Q: The target is a bacterial glutaredoxin family protein: MDIRSVSGEDRGDVFLYALSTCVWCKKTKALLNELGVAYRYLDVDLVGPGEREAVMREVARWNPQRNFPTLVIDGQRVIIGFKPEQIKEALGR

The starting binder is a nanobody, numbered sequentially along its chain: QVQLQESGGGLVQPGGSLRLSCAASGSVSSIDRTGWYRQPPGKQREWVATIANNGKIYYADSVKGRFAISRDNAKNTVYLQMNDLKPEDTAVYYCNARTILQSSWGQGTQVTVSS

Predicted starting complex, target first:
């Protein structure tokens, strides 16, 4: 499983479920990078076949409709889709 | 897997101090950073402080100058020293350990600041 870690200011536990080819996922990554916050992400479309089912169960636990991006903040708050105002508010930016 | 146990919460008057402990067990060598979070009554969980493996320390603006995070590697324990406590610091405090692959949470310890 190829979870990536992006350096920045640590402002809590920031995890992004994404698809590598999704425009809205790319916009979410760009916003997080611009904000300079540390985060981790997983491009779910790039996981191996043996890992896909487990990863989608994890996504569904946060977001039953399994759409992307799904951003999980502090192990509790979930932001689905590209929502820059909500993301900035959640990260104190 | 990493298991976390918080302790040290309690009832304290405004202006007082408490020290929280977060003891880690299991795959502790995989931890990249450990943080403190809190959930005030009726609100969402919010980040408080982080200590990274490389020694970098980060604080939320609301606690800077009053709270101090530290680590004792021999005991696999991270501490949160909370000074000059205020009623708005009342919350359940959670410890979180992050690896590259996963995030683990403790069950929380209650801190109540009341006159």
């Amino acid at each position: 499983m190829d979870i990536r870690s992006v350096s920045g200011e640590d402002r809590g536990d920031v995890f992004l479920y994404a698809l590598s080819t999704c425009v809205w996922c790319k916009k979410t990554k760009a916003l997080l990078n611009e904000l300079g916050v540390a985060y981790r992400y997983l491009d779910v479309d790039l996981v191996g076949p043996g890992e896909r089912e487990a990863v989608m169960r994890e996504v569904a636990r946060w977001n039953p409709q399994r759409n992307f991006p799904t951003l999980v903040i502090d192990g509790q708050r979930v932001i689905i889709g590209f929502k820059p105002e909500q993301i900035k508010e959640a990260l104190g930016r | 897997q990493v298991q976390l146990q918080e302790s040290g919460g309690g009832l304290v008057q405004p202006g007082g101090s408490l020290r929280l402990s977060c003891a880690a067990s299991g795959s502790v060598s995989s931890i990249d950073r450990t943080g403190w979070y809190r959930q005030p009554p009726g609100k969402q969980r919010e980040w408080v402080a982080t200590i990274a493996n490389n020694g970098k320390i980060y604080y939320a603006d609301s606690v800077k100058g009053r709270f101090a995070i530290s680590r004792d590697n021999a005991k696999n324990t991270v501490y949160l020293q909370m000074n000059d406590l205020k009623p708005e610091d009342t919350a359940v405090y959670y410890c979180n350990a992050r690896t590259i692959l996963q995030s683990s949470w403790g069950q929380g310890t209650q801190v109540t600041v009341s006159s």

A: Every structure and every effect on binding discussed here is predicted by computation, not measured.

Q: Round 1 makes the swaps T50P+Y58V+S103T in the binder. What happens?

A: Computed binding goes down sharply. In the starting binder's CDR2, T50 hydrogen-bonds to target D10, and Y58 lies against target E9 and D10. In its CDR3, S103 hydrogen-bonds to target D13. Proline has no hydroxyl and valine covers less surface than tyrosine, so the hold on D10 may suffer. That is an inference, since the variant has no reliable bound structure.

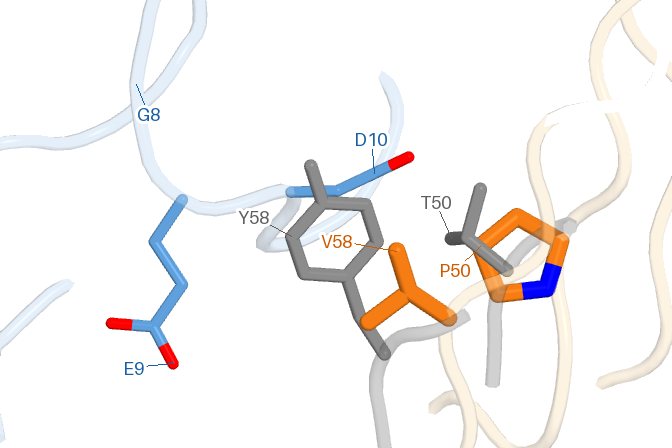
Y58V and T50P near target G8, E9 and D10, with old side chains gray, new ones orange and target residues blue. Here and below, any dashes link polar atoms that lie close in one sampled model; only those that persist from model to model count as bonds in the text.

Q: What about Y58N+R98H+I100W+S103K in round 2?

A: Computed binding goes far down, and no clear binding arrangement emerges. Binder R98 normally forms a salt bridge with target D10, hydrogen-bonds to the backbone of target G12 and rests against target D13. Histidine is shorter and mostly uncharged, probably a poor substitute beside this acidic loop, though any of the four swaps could contribute.

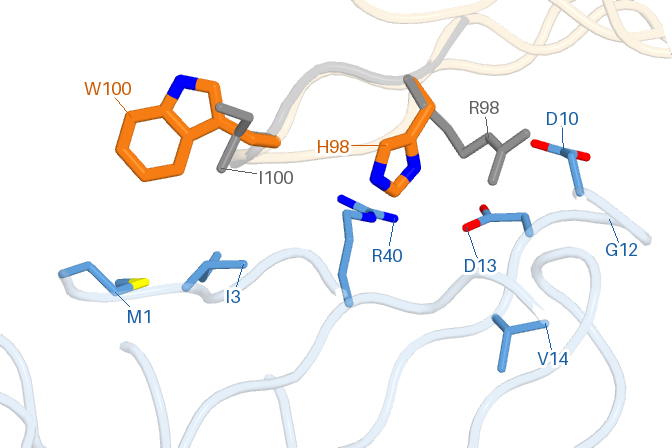
I100W and R98H, overlaid on the earlier pose, with target I3, D10, G12, D13 and R40.

Q: Round 3 stays within CDR3, with I100Y+L101A+S103Y. How does it fare?

A: It sends computed binding steeply down. In the baseline, binder I100 hydrogen-bonds through its backbone to target R40, and binder L101 leans on target I3. Alanine would shorten that nonpolar contact, and tyrosine may not fit where serine meets target D13. The variant's placement is too uncertain to check either idea.

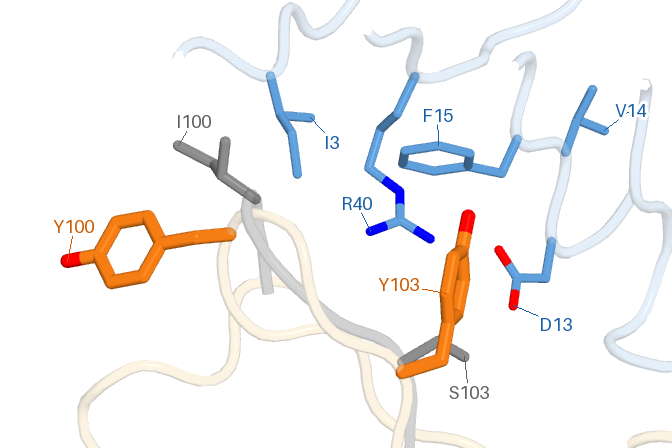
S103Y and I100Y, overlaid on the earlier pose, with target I3, D13 and R40.

Q: And round 4, Y58T+I100P+L101I+S103N?

A: Again computed binding goes down a long way, leaving no dependable structure. The binder gives up the ring beside target E9 and D10 and the serine that bonds to target D13. Proline also restricts the backbone, which might bend CDR3 away from target R40.

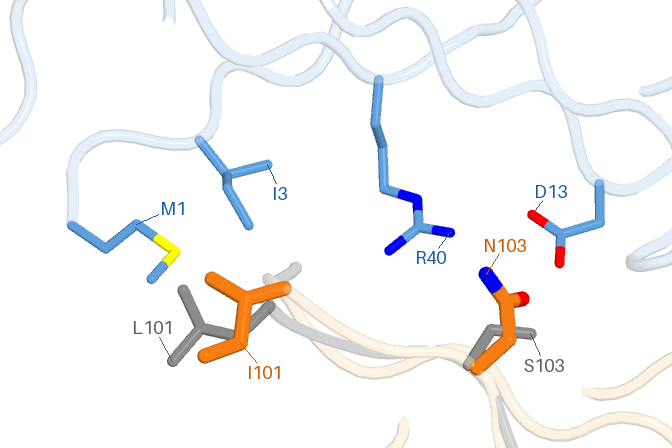
L101I and S103N, overlaid on the earlier pose, with target I3, D13 and R40.

Q: What does T50V+Y58R+R98Y+I100S do in round 5?

A: It takes computed binding down heavily, and the new contacts cannot be resolved. Valine resembles threonine in shape but lacks its hydroxyl, while tyrosine lacks arginine's charge. Target D10 would thus lose two polar partners, and an arginine at binder position 58 does not rescue the combination.

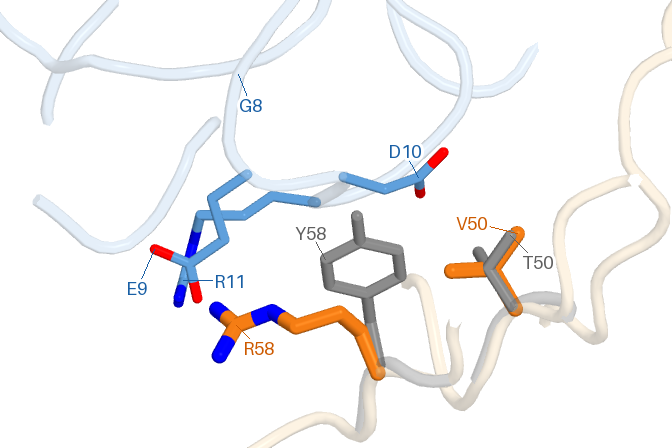
Y58R and T50V, overlaid on the earlier pose, with target E9, D10 and R11.

Q: Round 6 brings R33H+Y58N+R98S. What is the result?

A: Computed binding goes down by a wide margin. Binder R33, in CDR1, and binder R98 both form salt bridges with target D10, and these swaps remove both arginines along with the nearby ring. An acid is costly to bury without partners, which may be why no convincing complex appears.

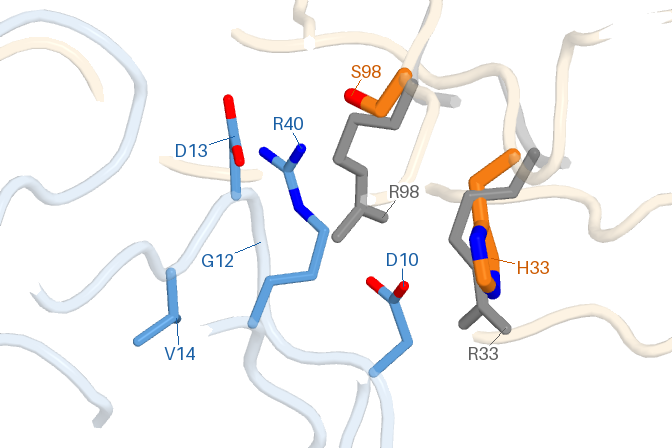
R98S and R33H, overlaid on the earlier pose, with target D10, G12 and D13.

Q: How about R33K+Y58W+L101S in round 7?

A: Computed binding goes up, and all three swaps enter the baseline. Binder K33 keeps the positive charge and the salt bridge with target D10. Binder W58 still lies against D10, and hydrogen-bonds to target E9 where tyrosine simply rested on it. Binder S101 only grazes target I3 and R40, so leucine's closer contact with I3 seems dispensable here. No single swap can take the credit.

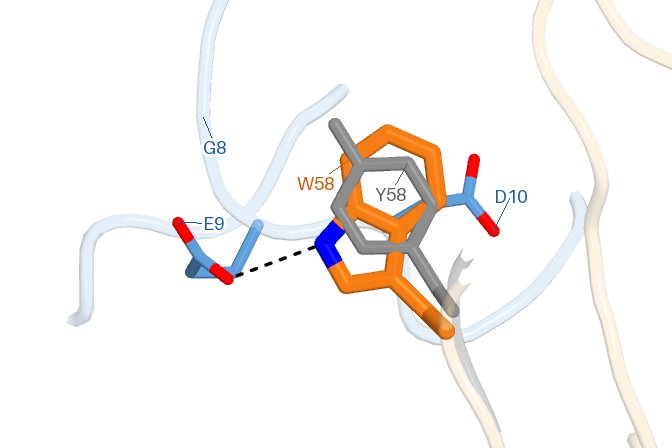
Y58W beside target G8, E9 and D10.

Q: From that baseline, round 8 makes W58L+R98H+S101L+Q102Y. What follows?

A: Computed binding goes down sharply, with no trustworthy placement of the binder. Its S101 and Q102 hardly touch the target to begin with, so the other swaps are likelier causes. Leucine cannot supply tryptophan's hydrogen bond to target E9, and histidine is unlikely to preserve arginine's salt bridge with target D10.

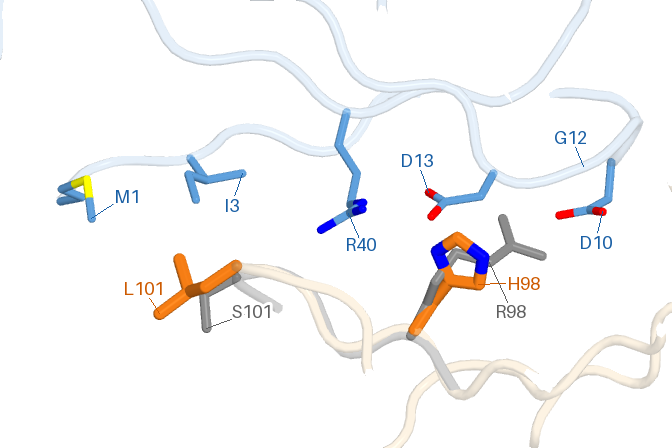
R98H and S101L, overlaid on the earlier pose, with target I3, D10, D13 and R40.

Q: And K56T+R98Y+S101P in round 9?

A: These push computed binding far down. In this baseline, binder K56 forms a salt bridge with target E9, so replacing it along with binder R98 removes two positive charges facing the acidic loop. Proline may distort CDR3 as well. The modelled complex is too uncertain to show what replaces the old contacts.

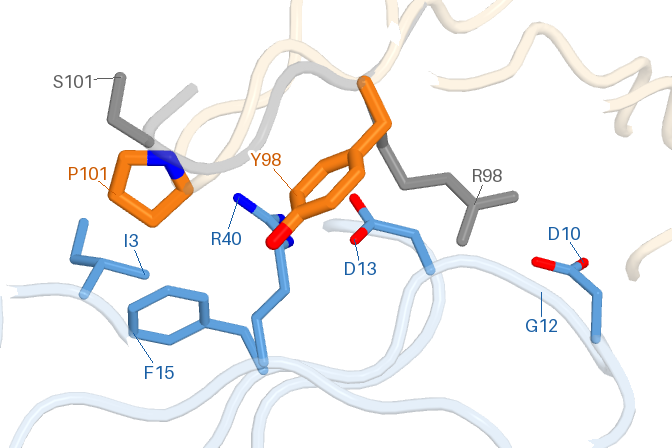
R98Y and S101P, overlaid on the earlier pose, with target I3, D10, D13 and R40.

Q: Round 10 is V28T+D32E+I100S. Which way does it go?

A: Computed binding goes down a great deal, and the binder finds no well-defined position. The old contacts do not explain this. Binder V28 and D32 have no lasting contact with the target, and binder I100 bonds to target R40 through its backbone, which serine also has.

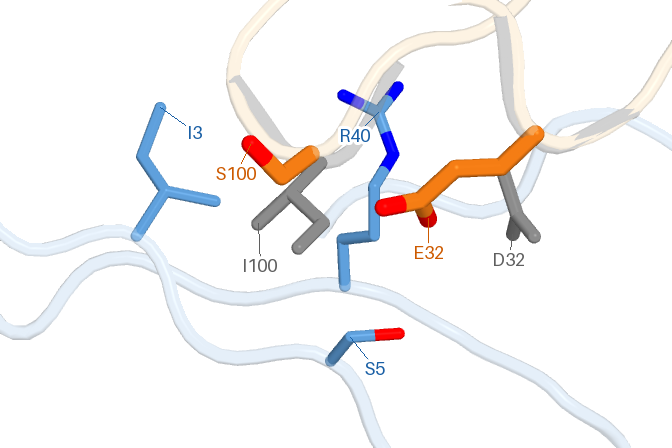
I100S and D32E, overlaid on the earlier pose, with target I3, S5 and R40.

Q: What about V28T+N54D+K56A+I100S in round 11?

A: Computed binding goes up, making this the baseline. Binder positions 28 and 54 make no steady target contact before or after. Binder A56 loses the salt bridge with target E9, and binder S100 loses the backbone bond to target R40, now just brushing it and target I3. Meanwhile binder K33 settles against target D10, adding to its salt bridge, though that hardly explains the whole gain. Since V28T and I100S also appear in round 10, D32E becomes the suspect there, unless N54D or K56A compensates for them here.

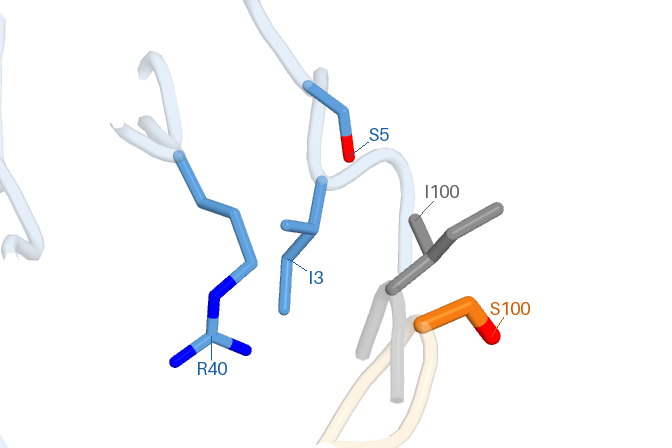
I100S beside target I3, S5 and R40.

Q: Round 12 makes K33V+T50D+T99K. What happens?

A: Computed binding goes steeply down, and the binder is modelled in a different position. Its residues 33 and 50 leave target D10, with V33 resting on target F68 and D50 skimming target M56 and R66. Binder residue 99 trades a faint contact with target R40 for one with target W24. Removing a positive charge and adding a negative one beside D10 plausibly makes the original site unfavorable.

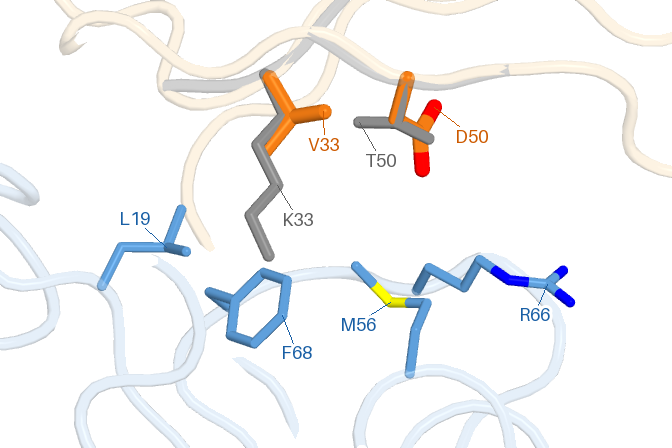
K33V and T50D, with the old binder overlaid on the variant's pose, near target L19, M56, R66 and F68.

Q: How does N53D+I57L+S101Y+Q102Y fare in round 13?

A: It brings computed binding down heavily. Binder positions 53 and 57 still have no steady target contact, and the tyrosines gain little for their bulk: Y101 grazes target M1, I3 and R40, and Y102 only R40. Elsewhere, the binder's framework residue Q39 loses its hydrogen bond to target Q76, which suggests an indirect change in how the binder sits.

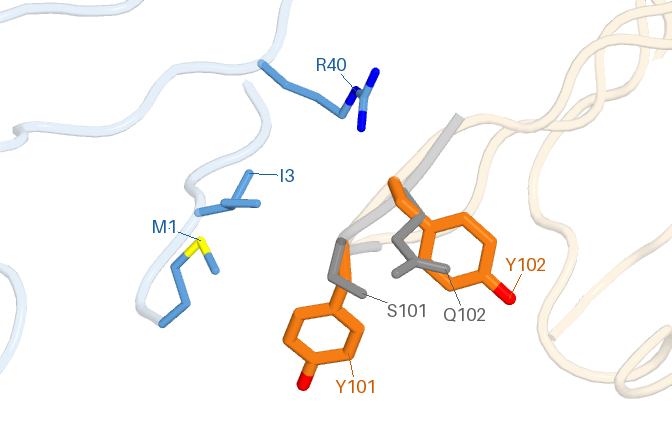
S101Y and Q102Y beside target M1, I3 and R40.

Q: And round 14, I57L+W58Y+S100I+S101F?

A: Computed binding goes far down, although the contacts look reasonable. Binder Y58 lies against target E9 and D10, whereas W58 in the current baseline contacts only D10. Binder I100 regains the backbone bond to target R40, binder F101 presses on target I3, and binder L57 makes no lasting contact. These added contacts leave the loss unexplained.

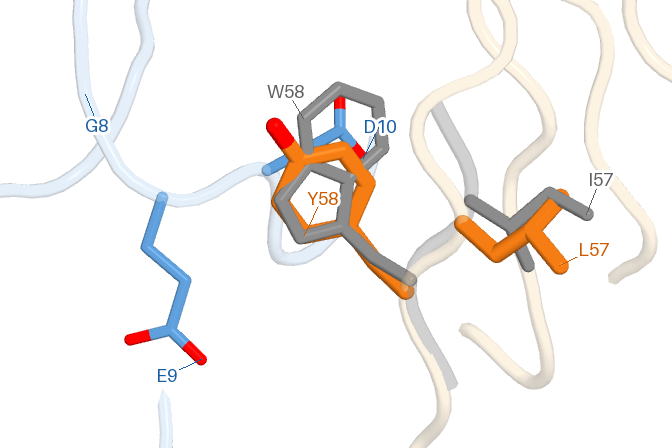
W58Y and I57L with target G8, E9 and D10.

Q: What comes of K33D+R98K+T99A+S101A in round 15?

A: Computed binding goes down sharply, without a reliable complex. The alanines replace residues that only skim the target, but aspartate at binder position 33 would put like charges together at target D10. Lysine at 98 keeps the charge while lacking arginine's broad hydrogen-bonding group. With K33D alongside, there is no telling whether it could serve alone.

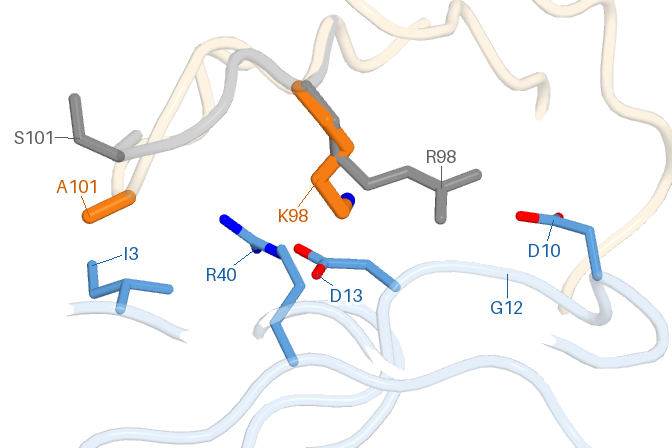
R98K and S101A, overlaid on the earlier pose, with target I3, D10, D13 and R40.

Q: Round 16 is R98E+S100D+S103N. What is the effect?

A: Computed binding goes down a long way. Glutamate reverses the charge facing target D10 and D13, aspartate adds another acid to CDR3, and asparagine replaces the serine bonded to D13. Repulsion is a reasonable explanation, though the binder cannot be placed well enough to confirm it.

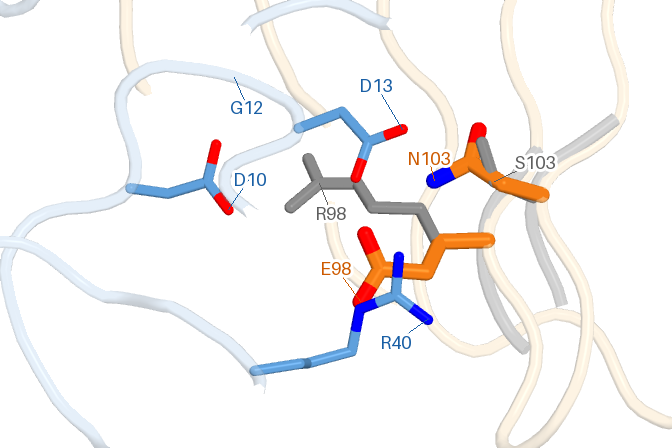
S103N and R98E, overlaid on the earlier pose, with target D10, G12 and D13.

Q: What about T28V+W58Y+S101I in round 17?

A: Computed binding goes down, though less severely than in the other losses so far. Binder residue 28 still makes no steady contact, and binder I101 touches target I3 and R40 as faintly as serine does. Binder Y58 adds contact with target E9 while staying against D10. The contacts offer no clear cause, but the result fits a preference for tryptophan at 58, serine at 101, or both.

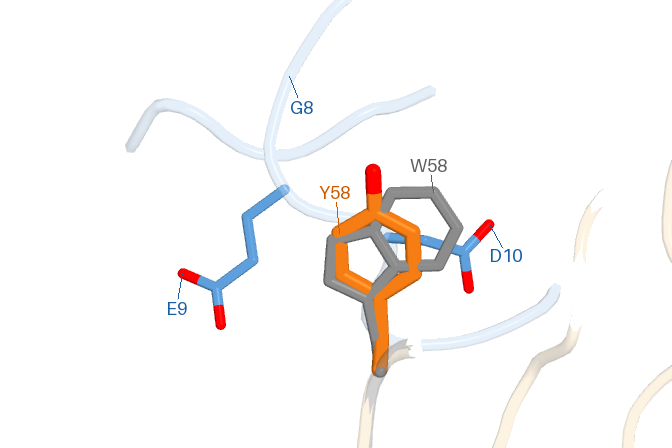
W58Y beside target G8, E9 and D10.

Q: Round 18 makes T50R+R98I+S101F+S103A. How does that turn out?

A: These swaps drive computed binding far down, and no dependable arrangement remains. The binder loses the hydroxyls that bond to target D10 and D13, as well as the salt bridge from its R98. An arginine at position 50 does not make up for that, suggesting that where a charge sits matters.

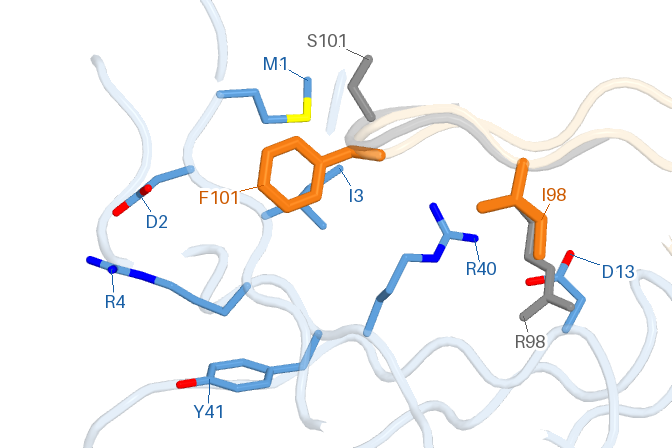
S101F and R98I, overlaid on the earlier pose, with target I3, D13 and R40.

Q: And K33I+W58Y+S100I+S101W in round 19?

A: Computed binding goes down by a wide margin, and the new contacts are uncertain. Isoleucine cannot replace the salt bridge from binder K33 to target D10. The other swaps resemble those of round 14, however, including bulky groups near target I3 and R40, so the lost charge may not be the only cause.

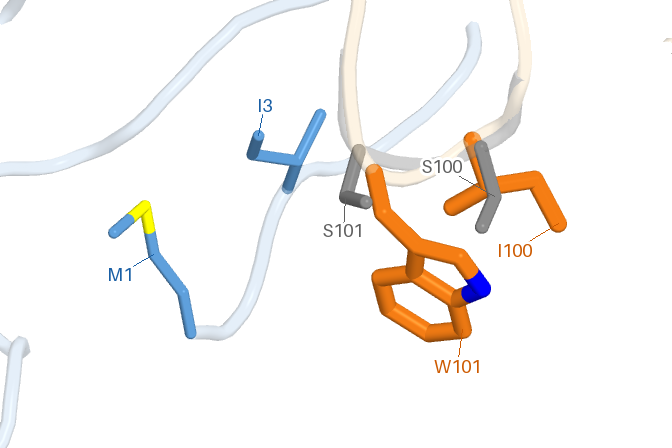
S101W and S100I, overlaid on the earlier pose, with target M1 and I3.

Q: Which design is best overall?

A: The one from round 11, whose computed binding is far above that of the start. It carries V28T+R33K+N54D+K56A+Y58W+I100S+L101S, and its sequence is: QVQLQESGGGLVQPGGSLRLSCAASGSTSSIDKTGWYRQPPGKQREWVATIANDGAIWYADSVKGRFAISRDNAKNTVYLQMNDLKPEDTAVYYCNARTSSQSSWGQGTQVTVSS

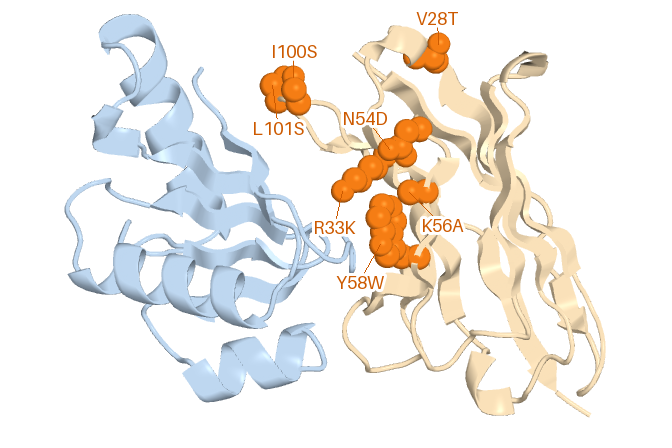
The whole final complex, with the target pale blue, the binder pale orange and side chains that differ from the start as orange spheres.

Q: So what does this target want from a binder?

A: The predictions favor positive charges and hydrogen-bond donors around the target's acidic loop, especially D10 and D13. On the binder, that means arginine at 98, lysine or arginine at 33, small hydroxyl side chains at T50 and S103, and an aromatic ring at 58, where the best design has tryptophan. Serine suffices at 100 and 101, and a salt bridge from 56 is dispensable. Since the swaps always come in groups, each preference is an inference.

The binder's framework carries the rest of the modelled interface. Its aromatic Y37, W47 and W105 lie against the target's loops at D10 to G12 and D74 to G75, while its polar Q39, Q44 and R45 meet target D74, Q76 and R77. No round tests alternatives at these positions.

The predictions argue against acidic or purely nonpolar replacements at binder positions 33, 50 and 98, and against adding bulk at 101 just to gain contact. Above all they favor keeping binder R98, since every combination that replaces it sends computed binding far down.